# Shaping an antibody interface on a TIGR01244 family phosphatase

The target is a TIGR01244 family phosphatase from Alphaproteobacteria: MNIRQISDAYSVSPQISVEDVAAIKAAGFKSVICNRPDNEDPGQPSAGEIKAAVEAAGLEFRWVPVISGQMTAQNVDDQAEALDALPGPVFAYCRSGTRCTNLYAAVQQSRG

The starting binder is an antibody Fv: VH: QVQLQESGPGLVKPSETLSLTCTVSGFSLSDYILHWVRQAPGKGLEWLGVIFPGVSTYYNTPFTSRLTISVDTSKNQFSLKLSSVTAADTAVYYCARGWLPSSFHWGQGTLVTVSS VL: EIVLTQSPDFQSVTPKEKVTITCRASQSVGKYLHWYQQKPDQSPKLLIKHASESVSGIPSRFSGSGSGTDFTLTINSLEAEDAATYYCQQEYSLHLTFGQGTKLEIK

Here is the predicted structure of the unmutated complex.
């Protein structure tokens, strides 16, 4: 599991597995956001499978899927709403962490 | 104060490479989303591409084979290179900072003419 | 690619008249459509955001409506200073696109 800290409240990662959830909790994260659509790669855990594991560990979960290279204003608004509602610090993942990183930058720059 | 200023040659010959630099002040390039946009004479605005410094770059589809956007944080500059230019590439070129045009800080624009 | 088509391309209008400009998107952009005014040798100026939201400092004679694929900019009681080119622009996608423009001239 390759965590990159973006701010005190937000860190990003490549795709995680159900088995990674225990380590995410142990690291002090309170919420998980999945920024990846289902079925991008063979063998990819669904957002639903990760959601179930995250919630079973007592963390909150949001799914804000972003199509690679096609981030939208709706994606940014949904991410901003999720960040406002979820307890921090927040752990976000997609395939490589790039979409999660770009979304955070866009959220920060949409607010001035 | 946030400022962006485009610079480069005003005249470029067909088939050559157009190179522009945006010099910024009042902010760190590495912290912001940066764009290039152009407007051909008598035409509408055309988005060229965006760079998330140190992360990713996205180009408008017609330009993917000819366009390079890059950042030099040590000089507070980001640049545009457009290869194999034709008269159709004559335009005012703008650099900009921000997520979406509704919240952009725009440069002043620079006219580039492609002519023999 | 989201193509924005404006109508009309050009309109000559008398002061104090109502002007309506339309923008049609090739696919739904929700409310993520903006209207800009551009005068010669100036950068675009935001008039209306998110289809219908007012912008601070913009005269109340400018209003917008629509969602999805069909949008309208209305100028109630046109003033001489409103002679300009008007663009719609979608921000639904990172691949930003603009309409071709509508030029308004004063008779």
């Amino acid at each position: 599991m390759n965590i990159r800290q973006i701010s005190d409240a937000y860190s990003v990662s490549p795709q995680i597995s159900v088995e990674d959830v225990a380590a995410i909790k142990a690291a002090g994260f309170k919420s998980v956001i999945c920024n990846r659509p289902d079925n991008e790669d063979p063998g990819q855990p669904s957002a639903g499978e990760i959601k179930a594991a995250v919630e079973a560990a007592g963390l909150e979960f949001r799914w804000v899927p972003v199509i690679s290279g096609q981030m939208t204003a709706q994606n940014v608004d949904d991410q901003a709403e999720a960040l406002d509602a979820l307890p921090g610090p927040v752990f976000a993942y997609c395939r490589s962490g790039t979409r999660c990183t770009n979304l955070y930058a866009a959220v920060q720059q949409s607010r001035g | 104060q946030v400022q962006l200023q485009e610079s480069g040659p005003g005249l470029v010959k067909p088939s050559e490479t157009l190179s522009l630099t945006c010099t910024v002040s009042g902010f760190s390039l590495s912290d912001y989303i940066l764009h290039w946009v152009r407007q051909a004479p008598g035409k509408g605005l055309e988005w060229l591409g965006v760079i998330f410094p140190g992360v990713s770059t996205y180009y408008n589809t017609p330009f993917t084979s000819r366009l390079t956007i890059s950042v030099d944080t040590s000089k507070n500059q980001f640049s545009l290179k457009l290869s194999s230019v034709t008269a159709a590439d004559t335009a005012v070129y703008y650099c900009a900072r921000g997520w979406l045009p509704s919240s952009f800080h725009w440069g002043q624009g620079t006219l580039v003419t492609v002519s023999s | 690619e989201i193509v924005l088509t404006q109508s009309p391309d050009f309109q000559s209008v008398t002061p104090k008249e109502k002007v309506t400009i339309t923008c049609r998107a090739s696919q739904s952009v929700g409310k993520y459509l903006h209207w800009y005014q551009q005068k010669p040798d100036q950068s675009p100026k935001l008039l209306i955001k998110h289809a219908s939201e007012s912008v601070s400092g913009i005269p109340s004679r400018f209003s917008g409506s629509g969602s999805g694929t069909d949008f309208t900019l209305t100028i109630n009681s046109l003033e001489a200073e409103d002679a300009a080119t008007y663009y719609c622009q979608q921000e639904y996608s990172l691949h930003l696109t603009f309409g071709q423009g509508t030029k308004l001239e004063i008779k």

Numbering is sequential along each chain. Antibody residues are always marked VH or VL, and unmarked residues belong to the target. All the structures and binding outcomes here come from computation, and none has been measured.

The site spans two helices and a loop. On one helix, Gln109 hydrogen bonds to the backbone of VH Asp31 and VH Ile33, while Asn102 bonds to VH Ser56 and VH Tyr58. On the other, Ala73, Gln74 and Asp77 meet VL Tyr32. The loop presents Met71 to VH Phe52 and VH Trp99.

## The contacts around Ala73 and Asn102

The first design changes VH phenylalanine 52 to proline and VL tyrosine 32 to asparagine, and predicted affinity falls sharply. VH Phe52, in CDR-H2, rests against Met71 and Asn102. VL Tyr32, in CDR-L1, covers Ala73 and hydrogen bonds to Gln74 and Asp77. The variant has no reliable bound structure. Both mutations remove a broad ring, so either could be responsible.

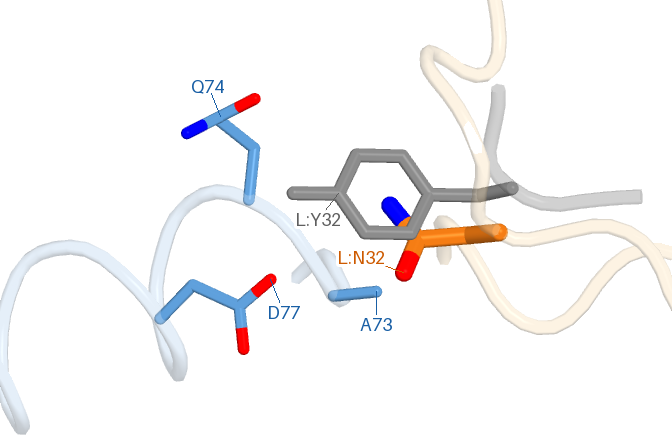
VL tyrosine 32 to asparagine, overlaid on the earlier pose, with the old side chain in gray, the new one in orange and target Ala73, Gln74 and Asp77 in blue. Each close-up shows one of several predicted models, with close polar atoms joined by dashes; the discussion ignores those that don't recur across predictions.

With VH phenylalanine 52 to isoleucine and VH glycine 98 to threonine, predicted affinity decreases steeply, and the antibody cannot be placed with confidence. Isoleucine is hydrophobic but lacks the flat face that meets Met71 and Asn102. VH Gly98, in CDR-H3, only grazes Gln109, though a side chain there might crowd its own loop.

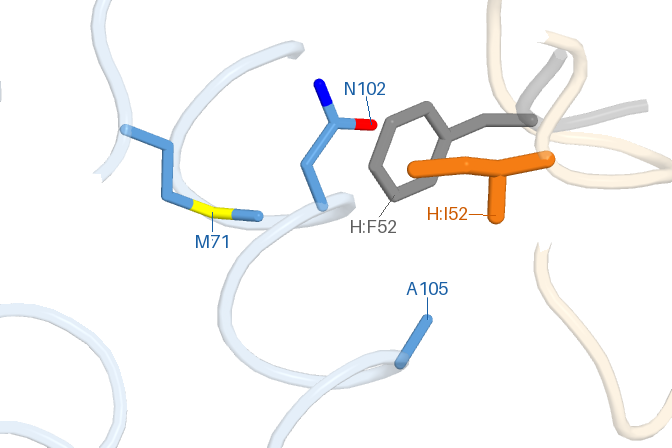
VH phenylalanine 52 to isoleucine, with target Met71, Asn102 and Ala105.

Changing VL tyrosine 32 to phenylalanine and VL leucine 94 to phenylalanine brings a large fall in predicted affinity. The first mutation removes the hydroxyl available to Gln74 and Asp77. The second adds bulk where CDR-L3 makes a backbone hydrogen bond with Met71. Without a dependable model of the complex, both remain plausible causes.

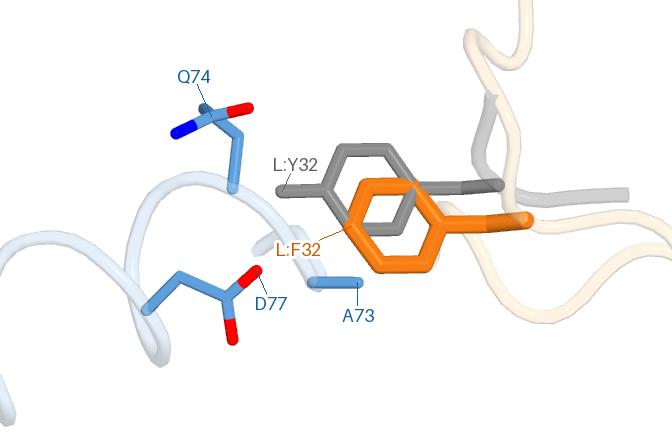
VL tyrosine 32 to phenylalanine, beside target Ala73, Gln74 and Asp77.

VL glutamate 91 to asparagine is tried alone, and predicted affinity falls far below that of the starting design. This CDR-L3 glutamate only brushes Ala73, yet the variant has no convincing bound arrangement. The contacts do not explain the loss.

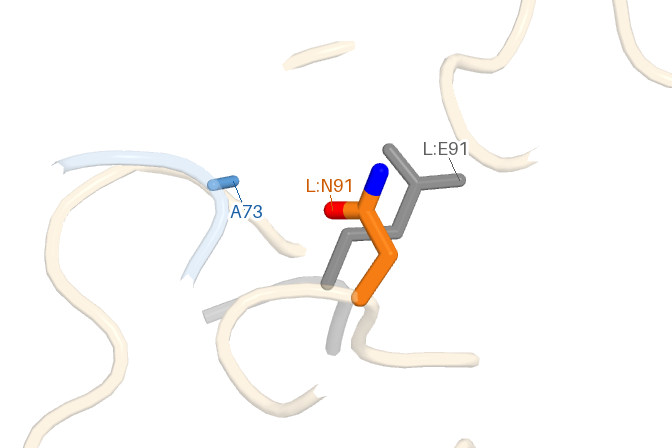
VL glutamate 91 to asparagine, near target Ala73.

The next design pairs VH tyrosine 58 to tryptophan with VH serine 103 to isoleucine, and predicted affinity decreases greatly. VH Tyr58, in CDR-H2, lies against Gly69 and bonds to Asn102, while VH Ser103, in CDR-H3, just reaches Gln109. Either larger replacement may be hard to accommodate, but the new structure is too uncertain to tell.

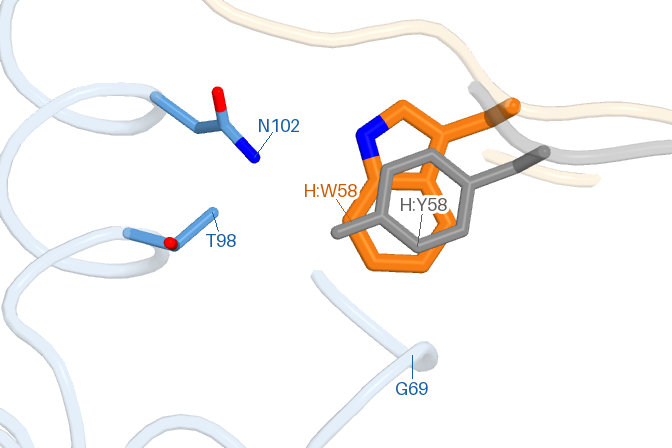
VH tyrosine 58 to tryptophan, with target Gly69, Thr98 and Asn102.

VL tyrosine 92 to phenylalanine leaves predicted affinity about level. With either ring, this CDR-L3 residue bonds through its backbone to the backbone of Ala73, which suggests that the hydroxyl adds little. The starting sequence remains the best design so far.

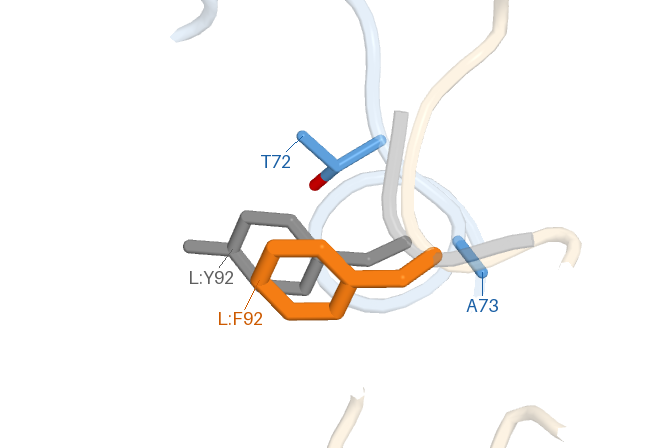
VL tyrosine 92 to phenylalanine, beside target Thr72 and Ala73.

## The hydrophobic patch and its borders

When the mutation is VH isoleucine 33 to leucine, predicted affinity falls steeply. The isoleucine, in CDR-H1, nestles against Ala105, Ala106 and Gln109, whereas the leucine variant yields no trustworthy complex. The two side chains have the same size but branch at different points, so this surface probably selects for shape as well as hydrophobicity.

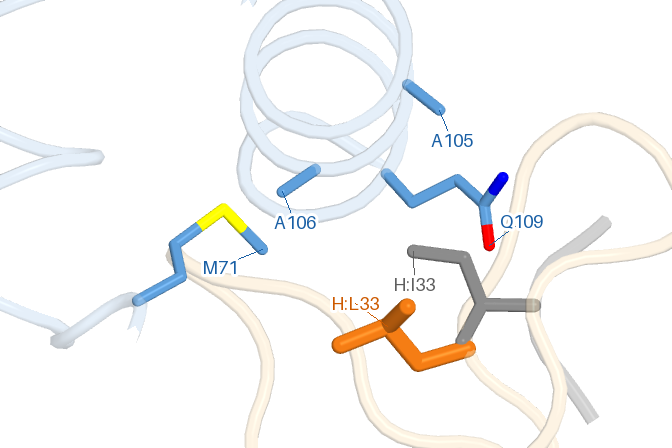
VH isoleucine 33 to leucine, overlaid on the earlier pose, with target Met71, Ala105, Ala106 and Gln109.

With VH tyrosine 58 to phenylalanine and VL leucine 96 to tryptophan, predicted affinity rises sharply. Lacking the hydroxyl, VH Phe58 gives up the hydrogen bond to Asn102 and only skims that residue and Gly69. VL position 96, in CDR-L3, has no lasting target contact before or after, but nearby VL Ser93 now presses against Thr72.

The tryptophan may brace the loops from within the antibody, or the phenylalanine may avoid the cost of stripping water from a hydroxyl. Their contributions cannot be separated, and both mutations carry forward in the best design so far.

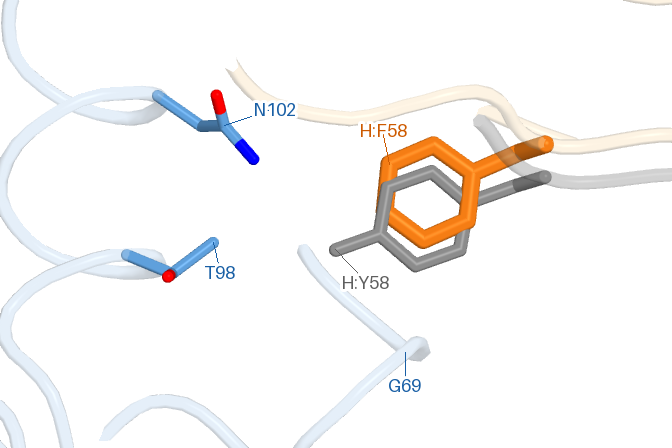
VH tyrosine 58 to phenylalanine, with target Gly69, Thr98 and Asn102.

On that background, VH tryptophan 99 to tyrosine and VL serine 93 to isoleucine produce a large decrease in predicted affinity. VH Trp99, in CDR-H3, spans Met71, Val76, Ala106, Gln109 and Ser110, and the smaller tyrosine loses Gln109 and Ser110. VH Ile33 also parts from Ala106, and VH Phe52 from Met71. New packing by VL Ile93 on Gln70 and VH Leu100 on Ser110 apparently cannot offset a looser center.

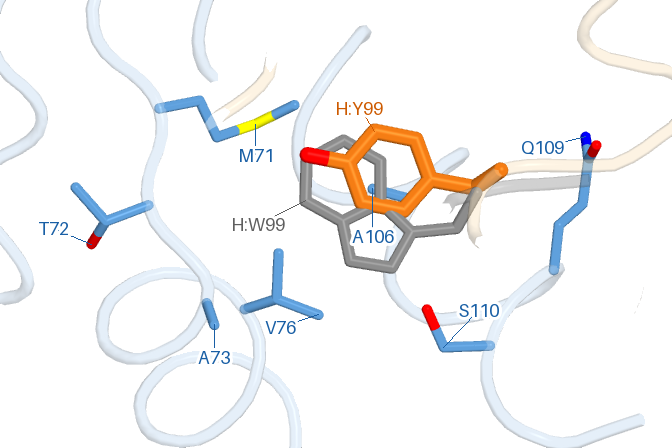
VH tryptophan 99 to tyrosine, among target Met71, Val76, Ala106, Gln109 and Ser110.

Combining VH glycine 54 to serine with VL serine 93 to threonine leaves predicted affinity essentially unchanged. In CDR-H2, the new serine hydrogen bonds to Asn102 and VH Pro53 settles onto Ala105, but VH Val55 leaves Thr101. VL Thr93 has only a glancing contact with Met71 and Thr72. Gains and losses may cancel, and this design is set aside.

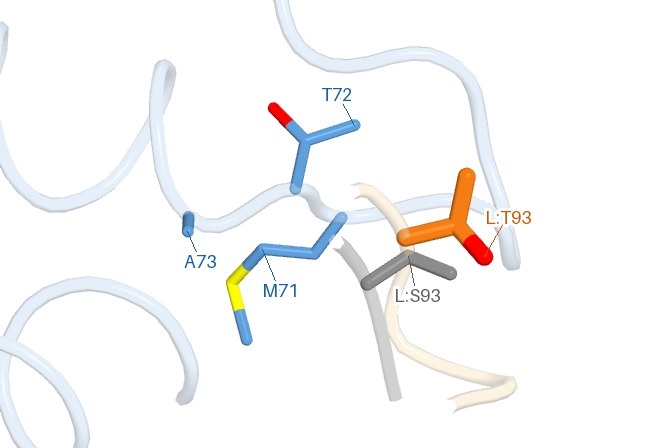
VL serine 93 to threonine, beside target Met71, Thr72 and Ala73.

Next come VH isoleucine 33 to histidine and VH tryptophan 99 to leucine, and predicted affinity falls a long way. No clear binding mode emerges. Histidine would bring a polar ring to Ala105 and Ala106, and leucine is probably too small to stretch from Met71 to Ser110 as tryptophan does.

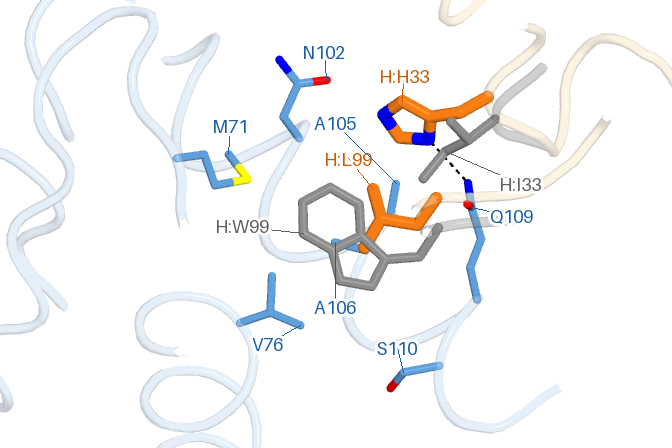
VH tryptophan 99 to leucine and VH isoleucine 33 to histidine, with target Met71, Val76, Ala105, Ala106 and Gln109.

VH isoleucine 33 to leucine returns alongside VH serine 56 to threonine, and predicted affinity decreases sharply, leaving the complex uncertain. Threonine adds a methyl group where CDR-H2 bonds to Asn102. Since the leucine alone is costly in the starting design, it could explain this result too, so little can be said about the threonine.

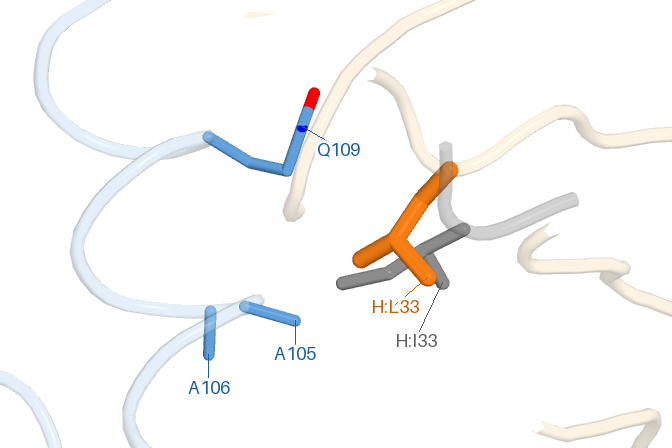
VH isoleucine 33 to leucine, facing target Ala105, Ala106 and Gln109.

## CDR-H3 and the surrounding loops

With VH leucine 100 to glycine, predicted affinity increases. This CDR-H3 leucine makes only a faint contact with Ala73, and the glycine has no persistent partner. VH Trp99 also loses its packing on Ser110, as does VL Ser93 on Thr72, so the contacts do not account for the gain. Glycine may let the loop adopt a less strained backbone shape. The mutation joins the best design so far.

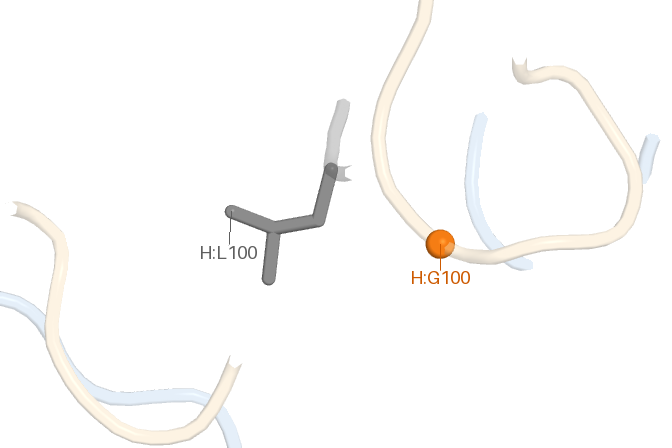
VH leucine 100 to glycine, with the old binder overlaid on the new pose and no target residue near enough to draw.

Changing VL tyrosine 32 to lysine and VL glutamate 91 to valine makes predicted affinity fall steeply, with no credible placement of the antibody. Lysine could in principle pair with Asp77, but it gives up the ring lying across Ala73, Gln74 and Asp77. Valine removes a charge near Ala73 and may contribute too.

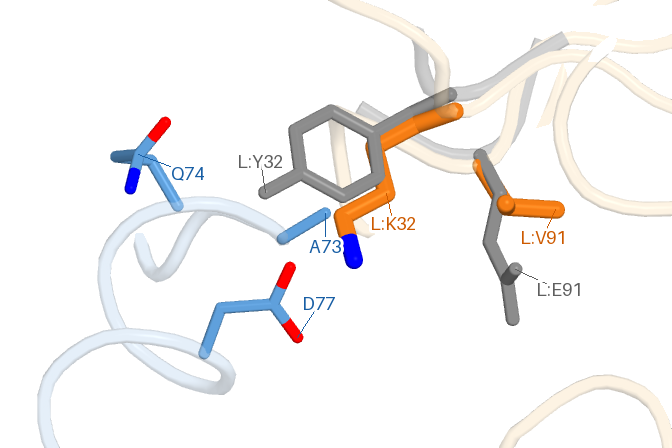
VL tyrosine 32 to lysine and VL glutamate 91 to valine, overlaid on the earlier pose, with target Ala73, Gln74 and Asp77.

For VH phenylalanine 52 to leucine with VL lysine 31 to arginine, predicted affinity decreases greatly. VL Lys31, in CDR-L1, forms a salt bridge with Asp77, and arginine retains the necessary charge. Leucine removes the aromatic face against Met71 and Asn102. That seems the likelier cause, although the new contacts are uncertain and neither mutation is tested alone.

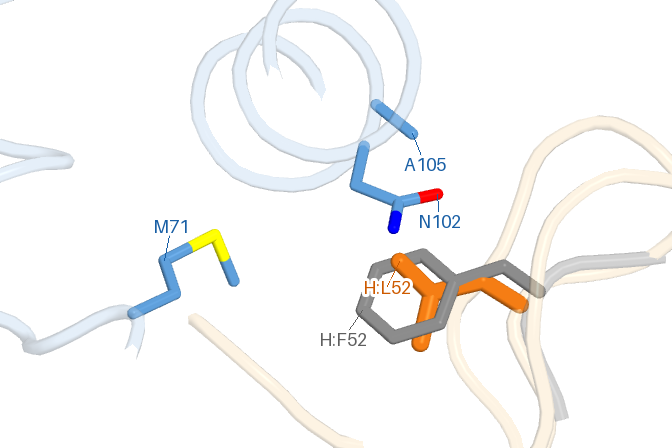
VH phenylalanine 52 to leucine, overlaid on the earlier pose, with target Met71, Asn102 and Ala105.

Another design changes VH serine 102 to threonine, and predicted affinity falls, though less steeply. The CDR-H3 serine lightly brushes Ser110, Arg111 and Gly112, while threonine reaches only Ser110. Such marginal contacts offer little explanation, but the branched side chain may shift the loop.

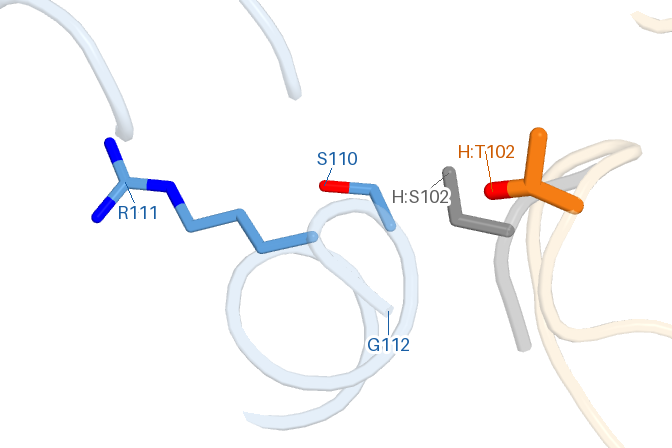
VH serine 102 to threonine, near target Ser110, Arg111 and Gly112.

When VH glycine 54 to serine is paired with VL glutamate 91 to asparagine, predicted affinity rises. VH Ser54 again bonds to Asn102, with VH Pro53 gaining Ala105 and VH Val55 losing Thr101. VL Asn91 only grazes Ala73, as the glutamate does. In CDR-H3, VH Trp99 trades packing on Val76 for packing on Gln109, and the backbones of VH Gly100 and Gln109 form a hydrogen bond.

Both mutations are kept, and neither can take sole credit. The same asparagine is very costly in the starting design, so its effect seems to depend on the other residues present.

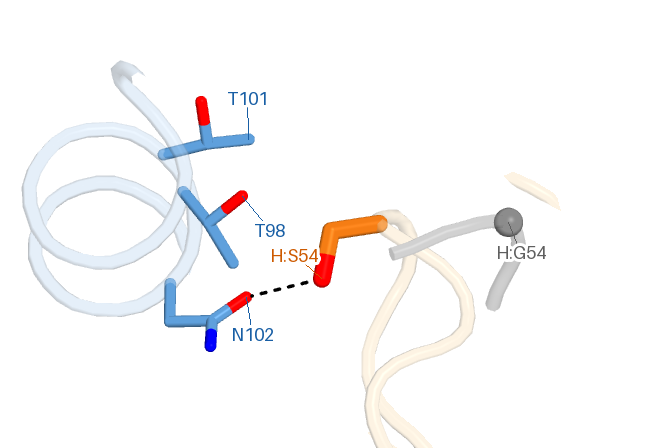
VH glycine 54 to serine, with target Thr98, Thr101 and Asn102.

## The whole interface

The best design overall carries VH Ser54, VH Phe58, VH Gly100, VL Asn91 and VL Trp96: VH: QVQLQESGPGLVKPSETLSLTCTVSGFSLSDYILHWVRQAPGKGLEWLGVIFPSVSTFYNTPFTSRLTISVDTSKNQFSLKLSSVTAADTAVYYCARGWGPSSFHWGQGTLVTVSS VL: EIVLTQSPDFQSVTPKEKVTITCRASQSVGKYLHWYQQKPDQSPKLLIKHASESVSGIPSRFSGSGSGTDFTLTINSLEAEDAATYYCQQNYSLHWTFGQGTKLEIK

Its predicted affinity is far above that of the starting design, and its interface is modelled with confidence.

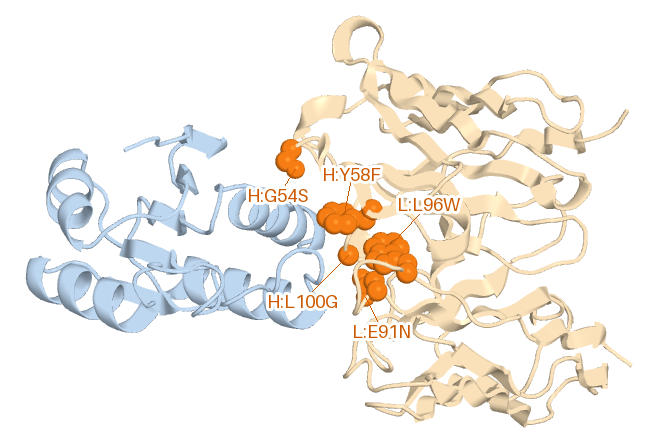
The final complex, with the target in pale blue, the binder in pale orange and side chains that differ from the start as orange spheres.

The predictions favor a closely fitted hydrophobic center: isoleucine at VH 33 against Ala105 and Ala106, phenylalanine at VH 52 against Met71, and tryptophan at VH 99 reaching from Met71 to Gln109. At Asp77, they favor keeping the ring and hydroxyl of VL Tyr32, with the positive charge of VL Lys31 alongside. The evidence is most direct for VH Ile33, since the others change only in pairs.

Around that center, the favored design offers small hydroxyl side chains to Asn102 from VH 54 and VH 56. Backbone groups of CDR-H1 and CDR-H3 hold Gln109, helped by VH Ser103, and the backbone of VL 92 holds Ala73 with either tyrosine or phenylalanine present. Positions with little direct contact matter too: the predictions favor glycine at VH 100, VH Phe58 together with VL Trp96, and VL Asn91 when it accompanies these and VH Ser54.

They argue against shrinking the central aromatic residues, moving the branch at VH 33, or placing threonine at VH 102. Even a conservative swap at a snug position can bring a large fall in predicted affinity.